User: A helical face of a ferritin family protein from Spirochaetota mixes hydrophobic side chains with lysines, an arginine and glutamates. How can a 77-residue minibinder cover the greasy parts while accommodating both kinds of charge?

Target: MDIKEVIKTAMRSELEGKELYKAIAEKTDDEKAKGIFFSMSQEEESHFQILQQILKHLIKKEEYNIENIQKKVDFENTESPIFSKEFKNRIKDKHYEMSALSIAIKLEYDSFEFYSKAEKETKDKGLKQFFHYLSEWEKTHYDNLNKQMKFLEDDYFVQNQFTPF

Starting binder: DIIKLAKEVLKSGGKPSKEQIDNLLEAAKENDNDDLIDVLIDVLALVDAGDSPSTDAERKRIFERLKEILKAAAAKQ

This is the structural model for those sequences.
Amino acid sequence: MDIKEVIKTAMRSELEGKELYKAIAEKTDDEKAKGIFFSMSQEEESHFQILQQILKHLIKKEEYNIENIQKKVDFENTESPIFSKEFKNRIKDKHYEMSALSIAIKLEYDSFEFYSKAEKETKDKGLKQFFHYLSEWEKTHYDNLNKQMKFLEDDYFVQNQFTPF
Amino acid sequence: DIIKLAKEVLKSGGKPSKEQIDNLLEAAKENDNDDLIDVLIDVLALVDAGDSPSTDAERKRIFERLKEILKAAAAKQ
Repeated sequence: MDIKEVIKTAMRSELEGKELYKAIAEKTDDEKAKGIFFSMSQEEESHFQILQQILKHLIKKEEYNIENIQKKVDFENTESPIFSKEFKNRIKDKHYEMSALSIAIKLEYDSFEFYSKAEKETKDKGLKQFFHYLSEWEKTHYDNLNKQMKFLEDDYFVQNQFTPF
Repeated sequence: DIIKLAKEVLKSGGKPSKEQIDNLLEAAKENDNDDLIDVLIDVLALVDAGDSPSTDAERKRIFERLKEILKAAAAKQ
């Protein structure tokens, strides 16, 4: 395994996630949801910056400590997003936002699998723990977003199949 | 050495080859130019990537930043 190539691939994936969530936030007219998507974009940026610093240390053949890098980047865990009922009601009729969210959820799952594999193949204990963290982060976001997408589908199903008693 | 390399990359539109990136990284390390090192690391993440619409805006920002830093490096005597 070429660890520098793994980190470069990870940086590109984080950059794609950052830009996707930013684009969704810019198109979304729900202020609370817009804030959530910007927050998710910022989390991806933080991952990118940590990976950037790791790669810098590897290229310069310097020792590094992941925890110190995380502090320097001002890295902070974010909680899983919760979307309002108002947003959920509006988004179900907005094909762009639904399509973009579906793509984002797929990217979360693909990133989970990528980091899970990187964790298993990495020998450096610190980096292995960091890849484990990223893998769990992606999985948690995937599970949460996918669950909320099912809620939207269920709401659509109830709306279109509702019969009064 | 860094000045010559910076001018060569700027002459070709500011998008260095992989060999030019490696040469710039070595020169930046020798001159303790952390700004150049940082932007070249971002460029490395993009060099082997295929075109991707989702990263076009960030790709543009990174290469404009590289041009800025190369211009500053080339201006040193």

Model: Each variant can be compared with the baseline, the best design so far. All structures and binding effects here are computed, and none is measured.

User: Tell me if R61K in the binder compromises binding.

Model: No, predicted binding is about the same. R61, in helix 4, has no stable target contact, and lysine keeps its charge. The variant cannot be placed reliably, so its contacts are unknown. The baseline stays.

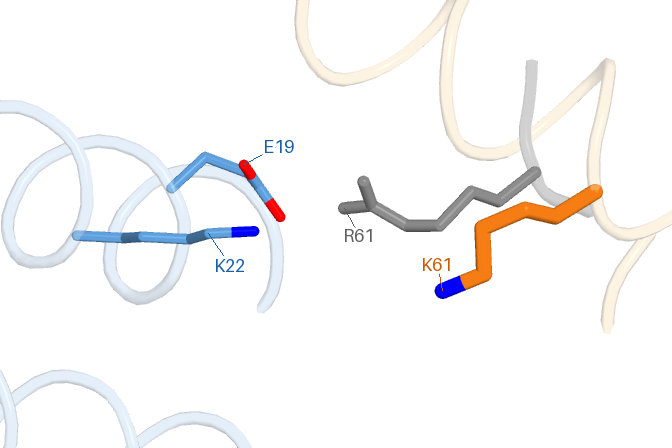
R61K near target E19 and K22, with the old side chain gray, the new one orange and target residues blue. Here and below, any dashes link polar atoms that lie close in one sampled model; a bond that most other predictions lack is treated as absent in the text.

User: What happens to binding in the L36A variant?

Model: It likely stays put, by the predictions. Neither side chain at this helix 3 position holds on to the target. A few contacts shift elsewhere with little net effect, and L36 remains.

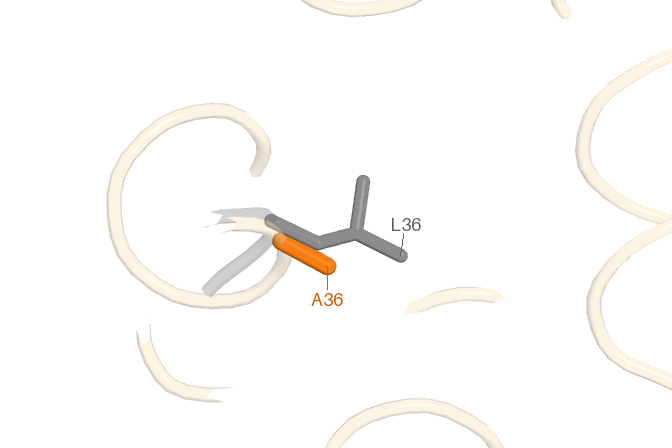
L36A, with no target residue near enough to draw.

User: True or false: with D42M, the binder no longer binds as well as the baseline.

Model: False; it is predicted to bind better. D42, in helix 3, hydrogen-bonds to target Q52, whereas methionine rests against both Q52 and F48. A flexible, nonpolar chain probably suits that aromatic neighbor better than a carboxylate, which is costly to strip of water. Binder D38 and A45 also gain backbone hydrogen bonds with target Q52 and R12, though binder T55 loses its packing. D42M joins the baseline.

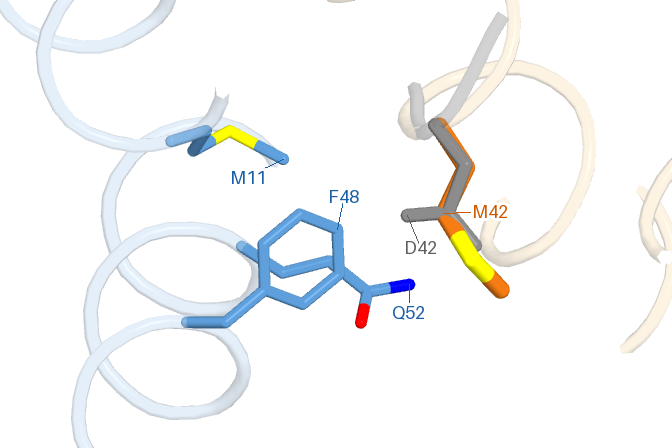
D42M with target M11, F48 and Q52.

User: Would I41L with E58K hurt how this binder sticks to the target?

Model: Yes, it's predicted to hurt. I41, in helix 3, nestles against target L55, K56 and I59. E58, in helix 4, lies against target L15, near the like-charged E19. Leucine branches differently and lysine reverses the charge, but the new arrangement is uncertain and either could be responsible. Neither is kept.

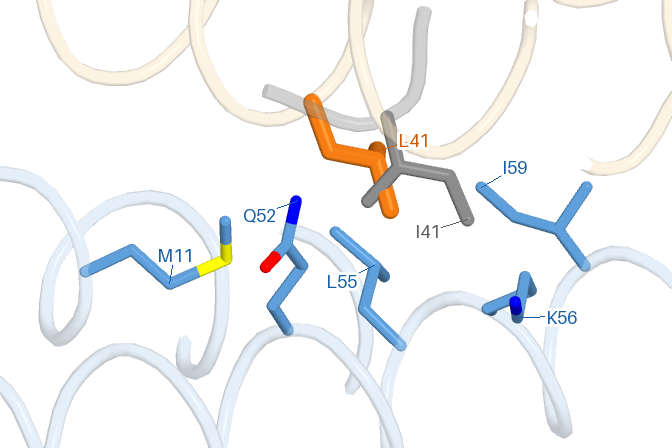
I41L with target M11, Q52, L55, K56 and I59.

User: Answer with up, down, or flat: how does I62L affect binding?

Model: Flat, as modelled. This helix 4 position makes no lasting target contact with either residue, which may explain the tolerance. The baseline is unchanged.

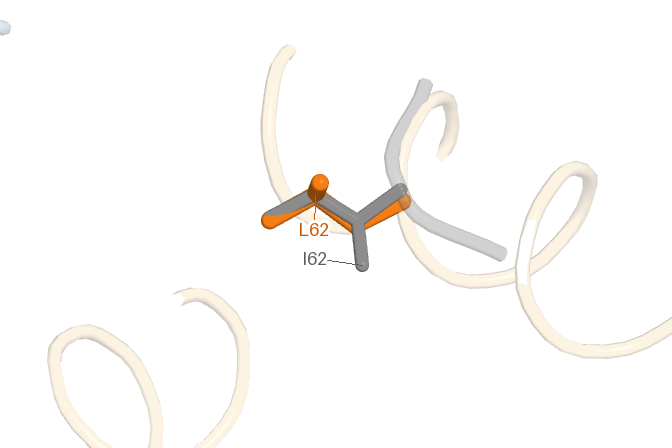
I62L, with no target residue within drawing range.

User: Any binding penalty from I37E?

Model: Yes, a predicted penalty. I37, in helix 3, leans on target K56. Glutamate might seem a natural partner for lysine, but lysine also has a hydrocarbon stem, which isoleucine may cover better. That is an inference, since the variant has no dependable pose. I37 stays.

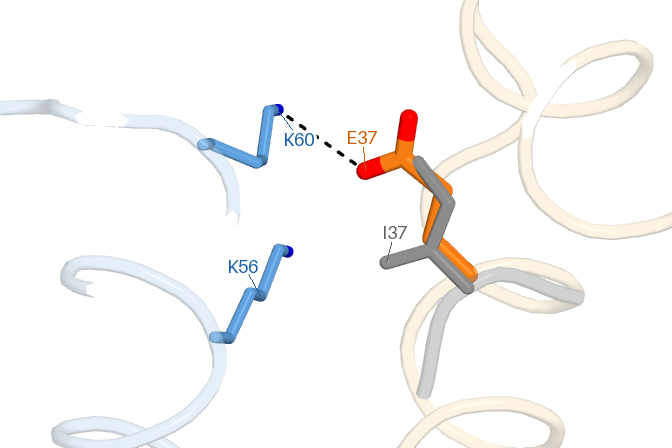
I37E with target K56 and K60.

User: Tell me if A45K compromises binding.

Model: Yes, predicted binding is severely compromised. A45, in helix 3, sits against target M11 and makes a backbone hydrogen bond with target R12. Where lysine would settle is unclear, but a long, charged chain probably cannot fit where a methyl group does, especially near an arginine. A45 is retained.

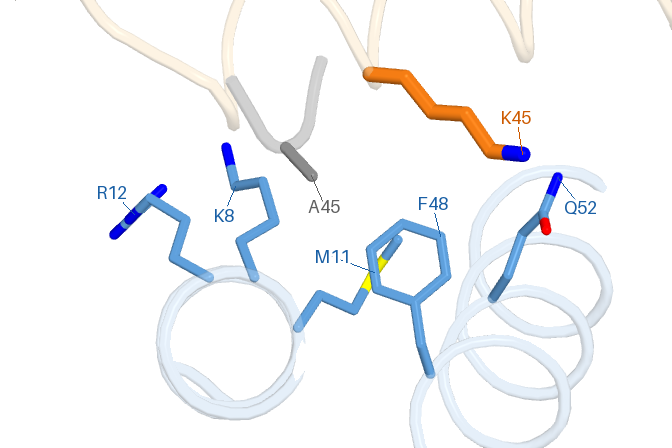
A45K laid onto the baseline pose, with target K8, M11, R12, F48 and Q52.

User: What happens to binding in the variant with I2V and L46I?

Model: It is expected to go up, by a lot. Position 2, in helix 1, has no persistent target contact before or after. Position 46, in helix 3, only grazes target R12 and L15 either way.

The contacts change elsewhere. Binder S54, in the loop, now touches and hydrogen-bonds to target E16, and binder I41 reaches target Q52. Binder L25 leaves target I59, and binder D34 loses a salt bridge to target K56. The binder may seat itself a little differently, but neither substitution can be credited alone. Both join D42M in the baseline.

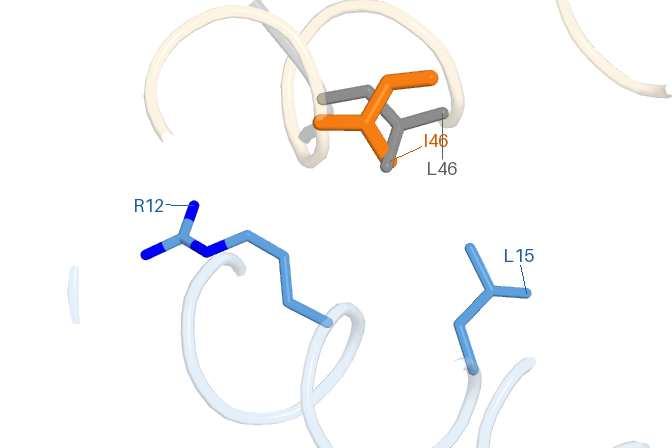
L46I with target R12 and L15.

User: True or false: with D48E and E68A, the binder no longer binds as well as the baseline.

Model: True, it is computed to bind far less well. At position 48, in helix 3, either acid forms a salt bridge with target K8 while lying near the negative target E5. Position 68, in helix 4, has no regular target partner in either form. These local contacts don't explain the drop. Losses elsewhere might: binder S54 lets go of target E16, and binder I41 of target Q52. The baseline stands.

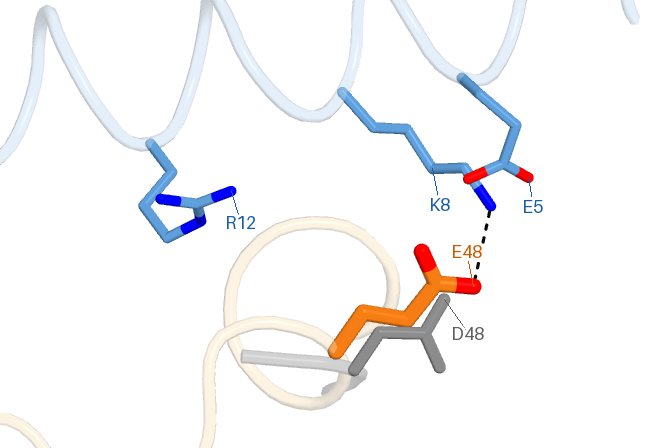
D48E with target E5, K8 and R12.

User: Would D48E with S54M hurt how the binder sticks?

Model: Yes, it's predicted to hurt badly. E48 keeps the salt bridge to target K8, but methionine lacks serine's hydroxyl and merely brushes target E16. Binder A57 and E58 also lose backbone hydrogen bonds with target E19. A loosened loop and helix 4 are a plausible cause, though D48E may contribute. Neither is adopted.

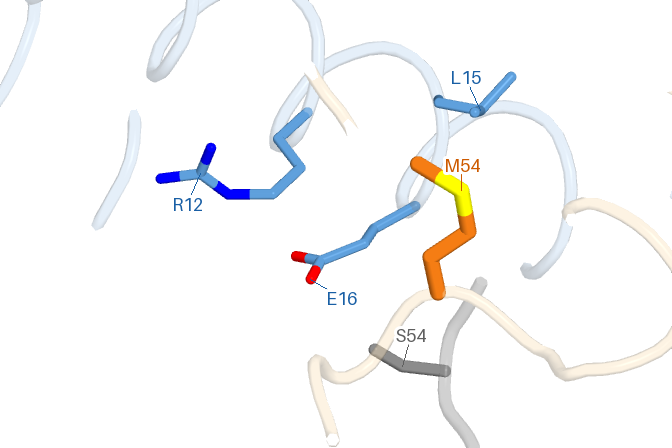
S54M with target R12, L15 and E16.

User: Up, down, or flat: how does S54M with R61S affect binding?

Model: Down, and steeply, in the prediction. Binder R61 sits near the like-charged target K18, while S61 touches and hydrogen-bonds to target E19, which looks favorable. However, M54 gives up the bond to target E16 and only skims target R12. Binder S52, P53 and E58 now engage that arginine, and binder T55 leaves target L15. This suggests a rearranged loop whose new contacts don't repay the old, though the two substitutions cannot be separated. The baseline holds.

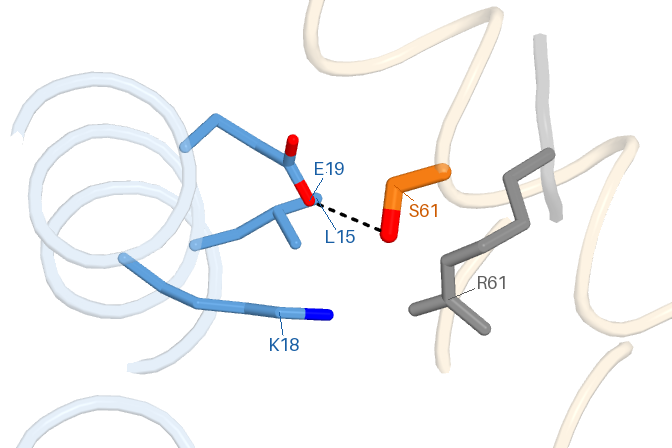
R61S with target L15, K18 and E19.

User: Any binding penalty from D34L with S54G?

Model: Yes, a large computed penalty. D34, in helix 3, has only glancing contact with target K56 and K60, but leucine removes a negative charge near them. Glycine removes the serine side chain beside target E16 and may make the loop floppier. With no trustworthy pose, either explanation remains possible. Both are dropped.

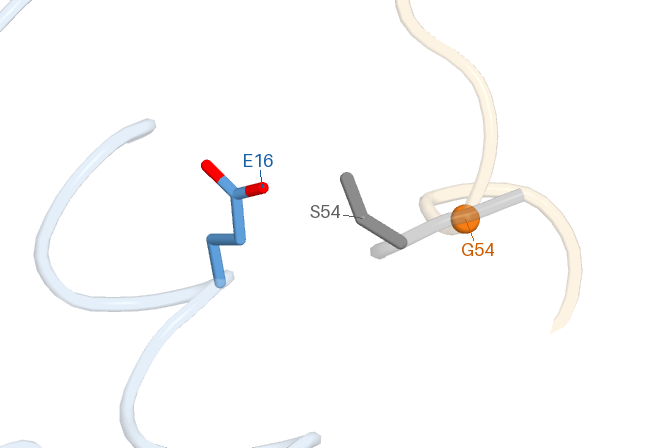
S54G laid onto the baseline pose, with target E16.

User: Tell me if E58V compromises binding.

Model: Yes, modelled binding is much weaker. In this baseline, E58 lies along target L15, K18 and E19, with a salt bridge to K18 and a backbone hydrogen bond to E19. Valine keeps only the L15 contact, and binder S54 loses its hydrogen bond to target E16. Glutamate's reach and charge both seem useful here, so E58 stays.

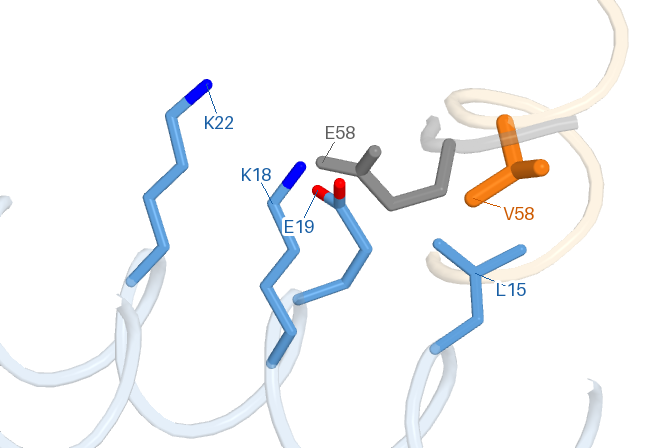
E58V with target L15, K18, E19 and K22.

User: What happens to binding when T55S accompanies E58V?

Model: It is predicted to fall far below the baseline. T55, in the loop, rests on target L15 and E16, and serine lacks its methyl group. The new contacts are uncertain, and E58V alone already brings a large loss, so the effect of T55S is unknown. Neither carries forward.

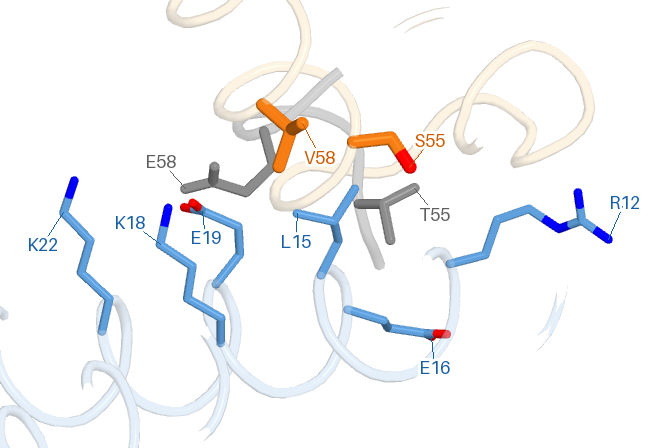
E58V and T55S with target R12, L15, E16, K18, E19 and K22.

User: True or false: with D48Q and E58N, the binder no longer matches the baseline.

Model: True, its expected binding is far weaker. Neutral amides replace the acids that pair with target K8 and K18. Losing those salt bridges is a reasonable explanation, but the variant's placement is unresolved and the blame cannot be divided. Both acids stay.

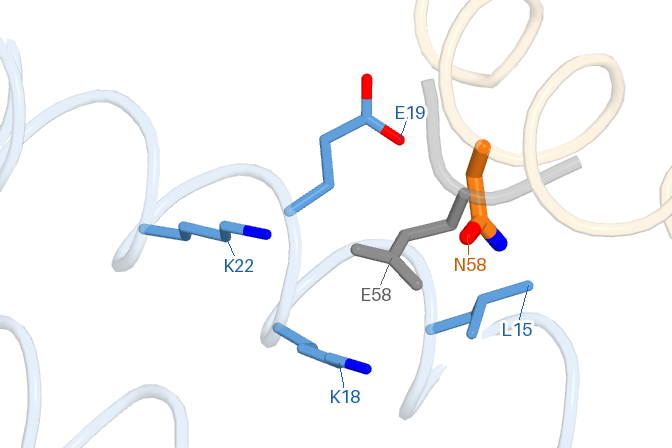
E58N laid onto the baseline pose, with target L15, K18, E19 and K22.

User: Which design is best overall, and what does this target want?

Model: The best carries I2V, D42M and L46I: DVIKLAKEVLKSGGKPSKEQIDNLLEAAKENDNDDLIDVLIMVLAIVDAGDSPSTDAERKRIFERLKEILKAAAAKQ

It is predicted to bind far better than the start, with a confidently modelled interface.

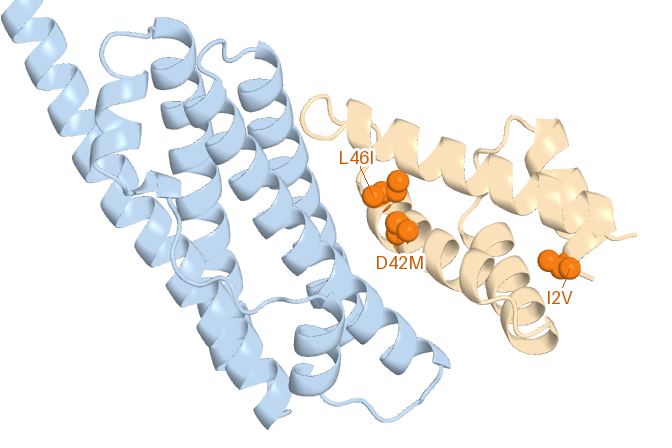
The whole final complex, with the target pale blue, the binder pale orange and side chains that differ from the start as orange spheres.

The predictions favor a nonpolar face on binder helix 3: I37 against target K56, I41 against target Q52, L55, K56 and I59, M42 against target F48 and Q52, and a small A45 against target M11. Charged residues tried at binder positions 37, 42 and 45 all fare worse. V2 and I46 are favored as a pair.

Around that face, they favor well-placed polar groups, most clearly a long acid at binder position 58 that reaches target K18, where valine is best avoided. They also support keeping binder S54 for target E16 and binder D48 for target K8, although those positions change only alongside others. A substitution that preserves or adds a local contact still deserves caution if the variant disturbs the loop's hold on target E16.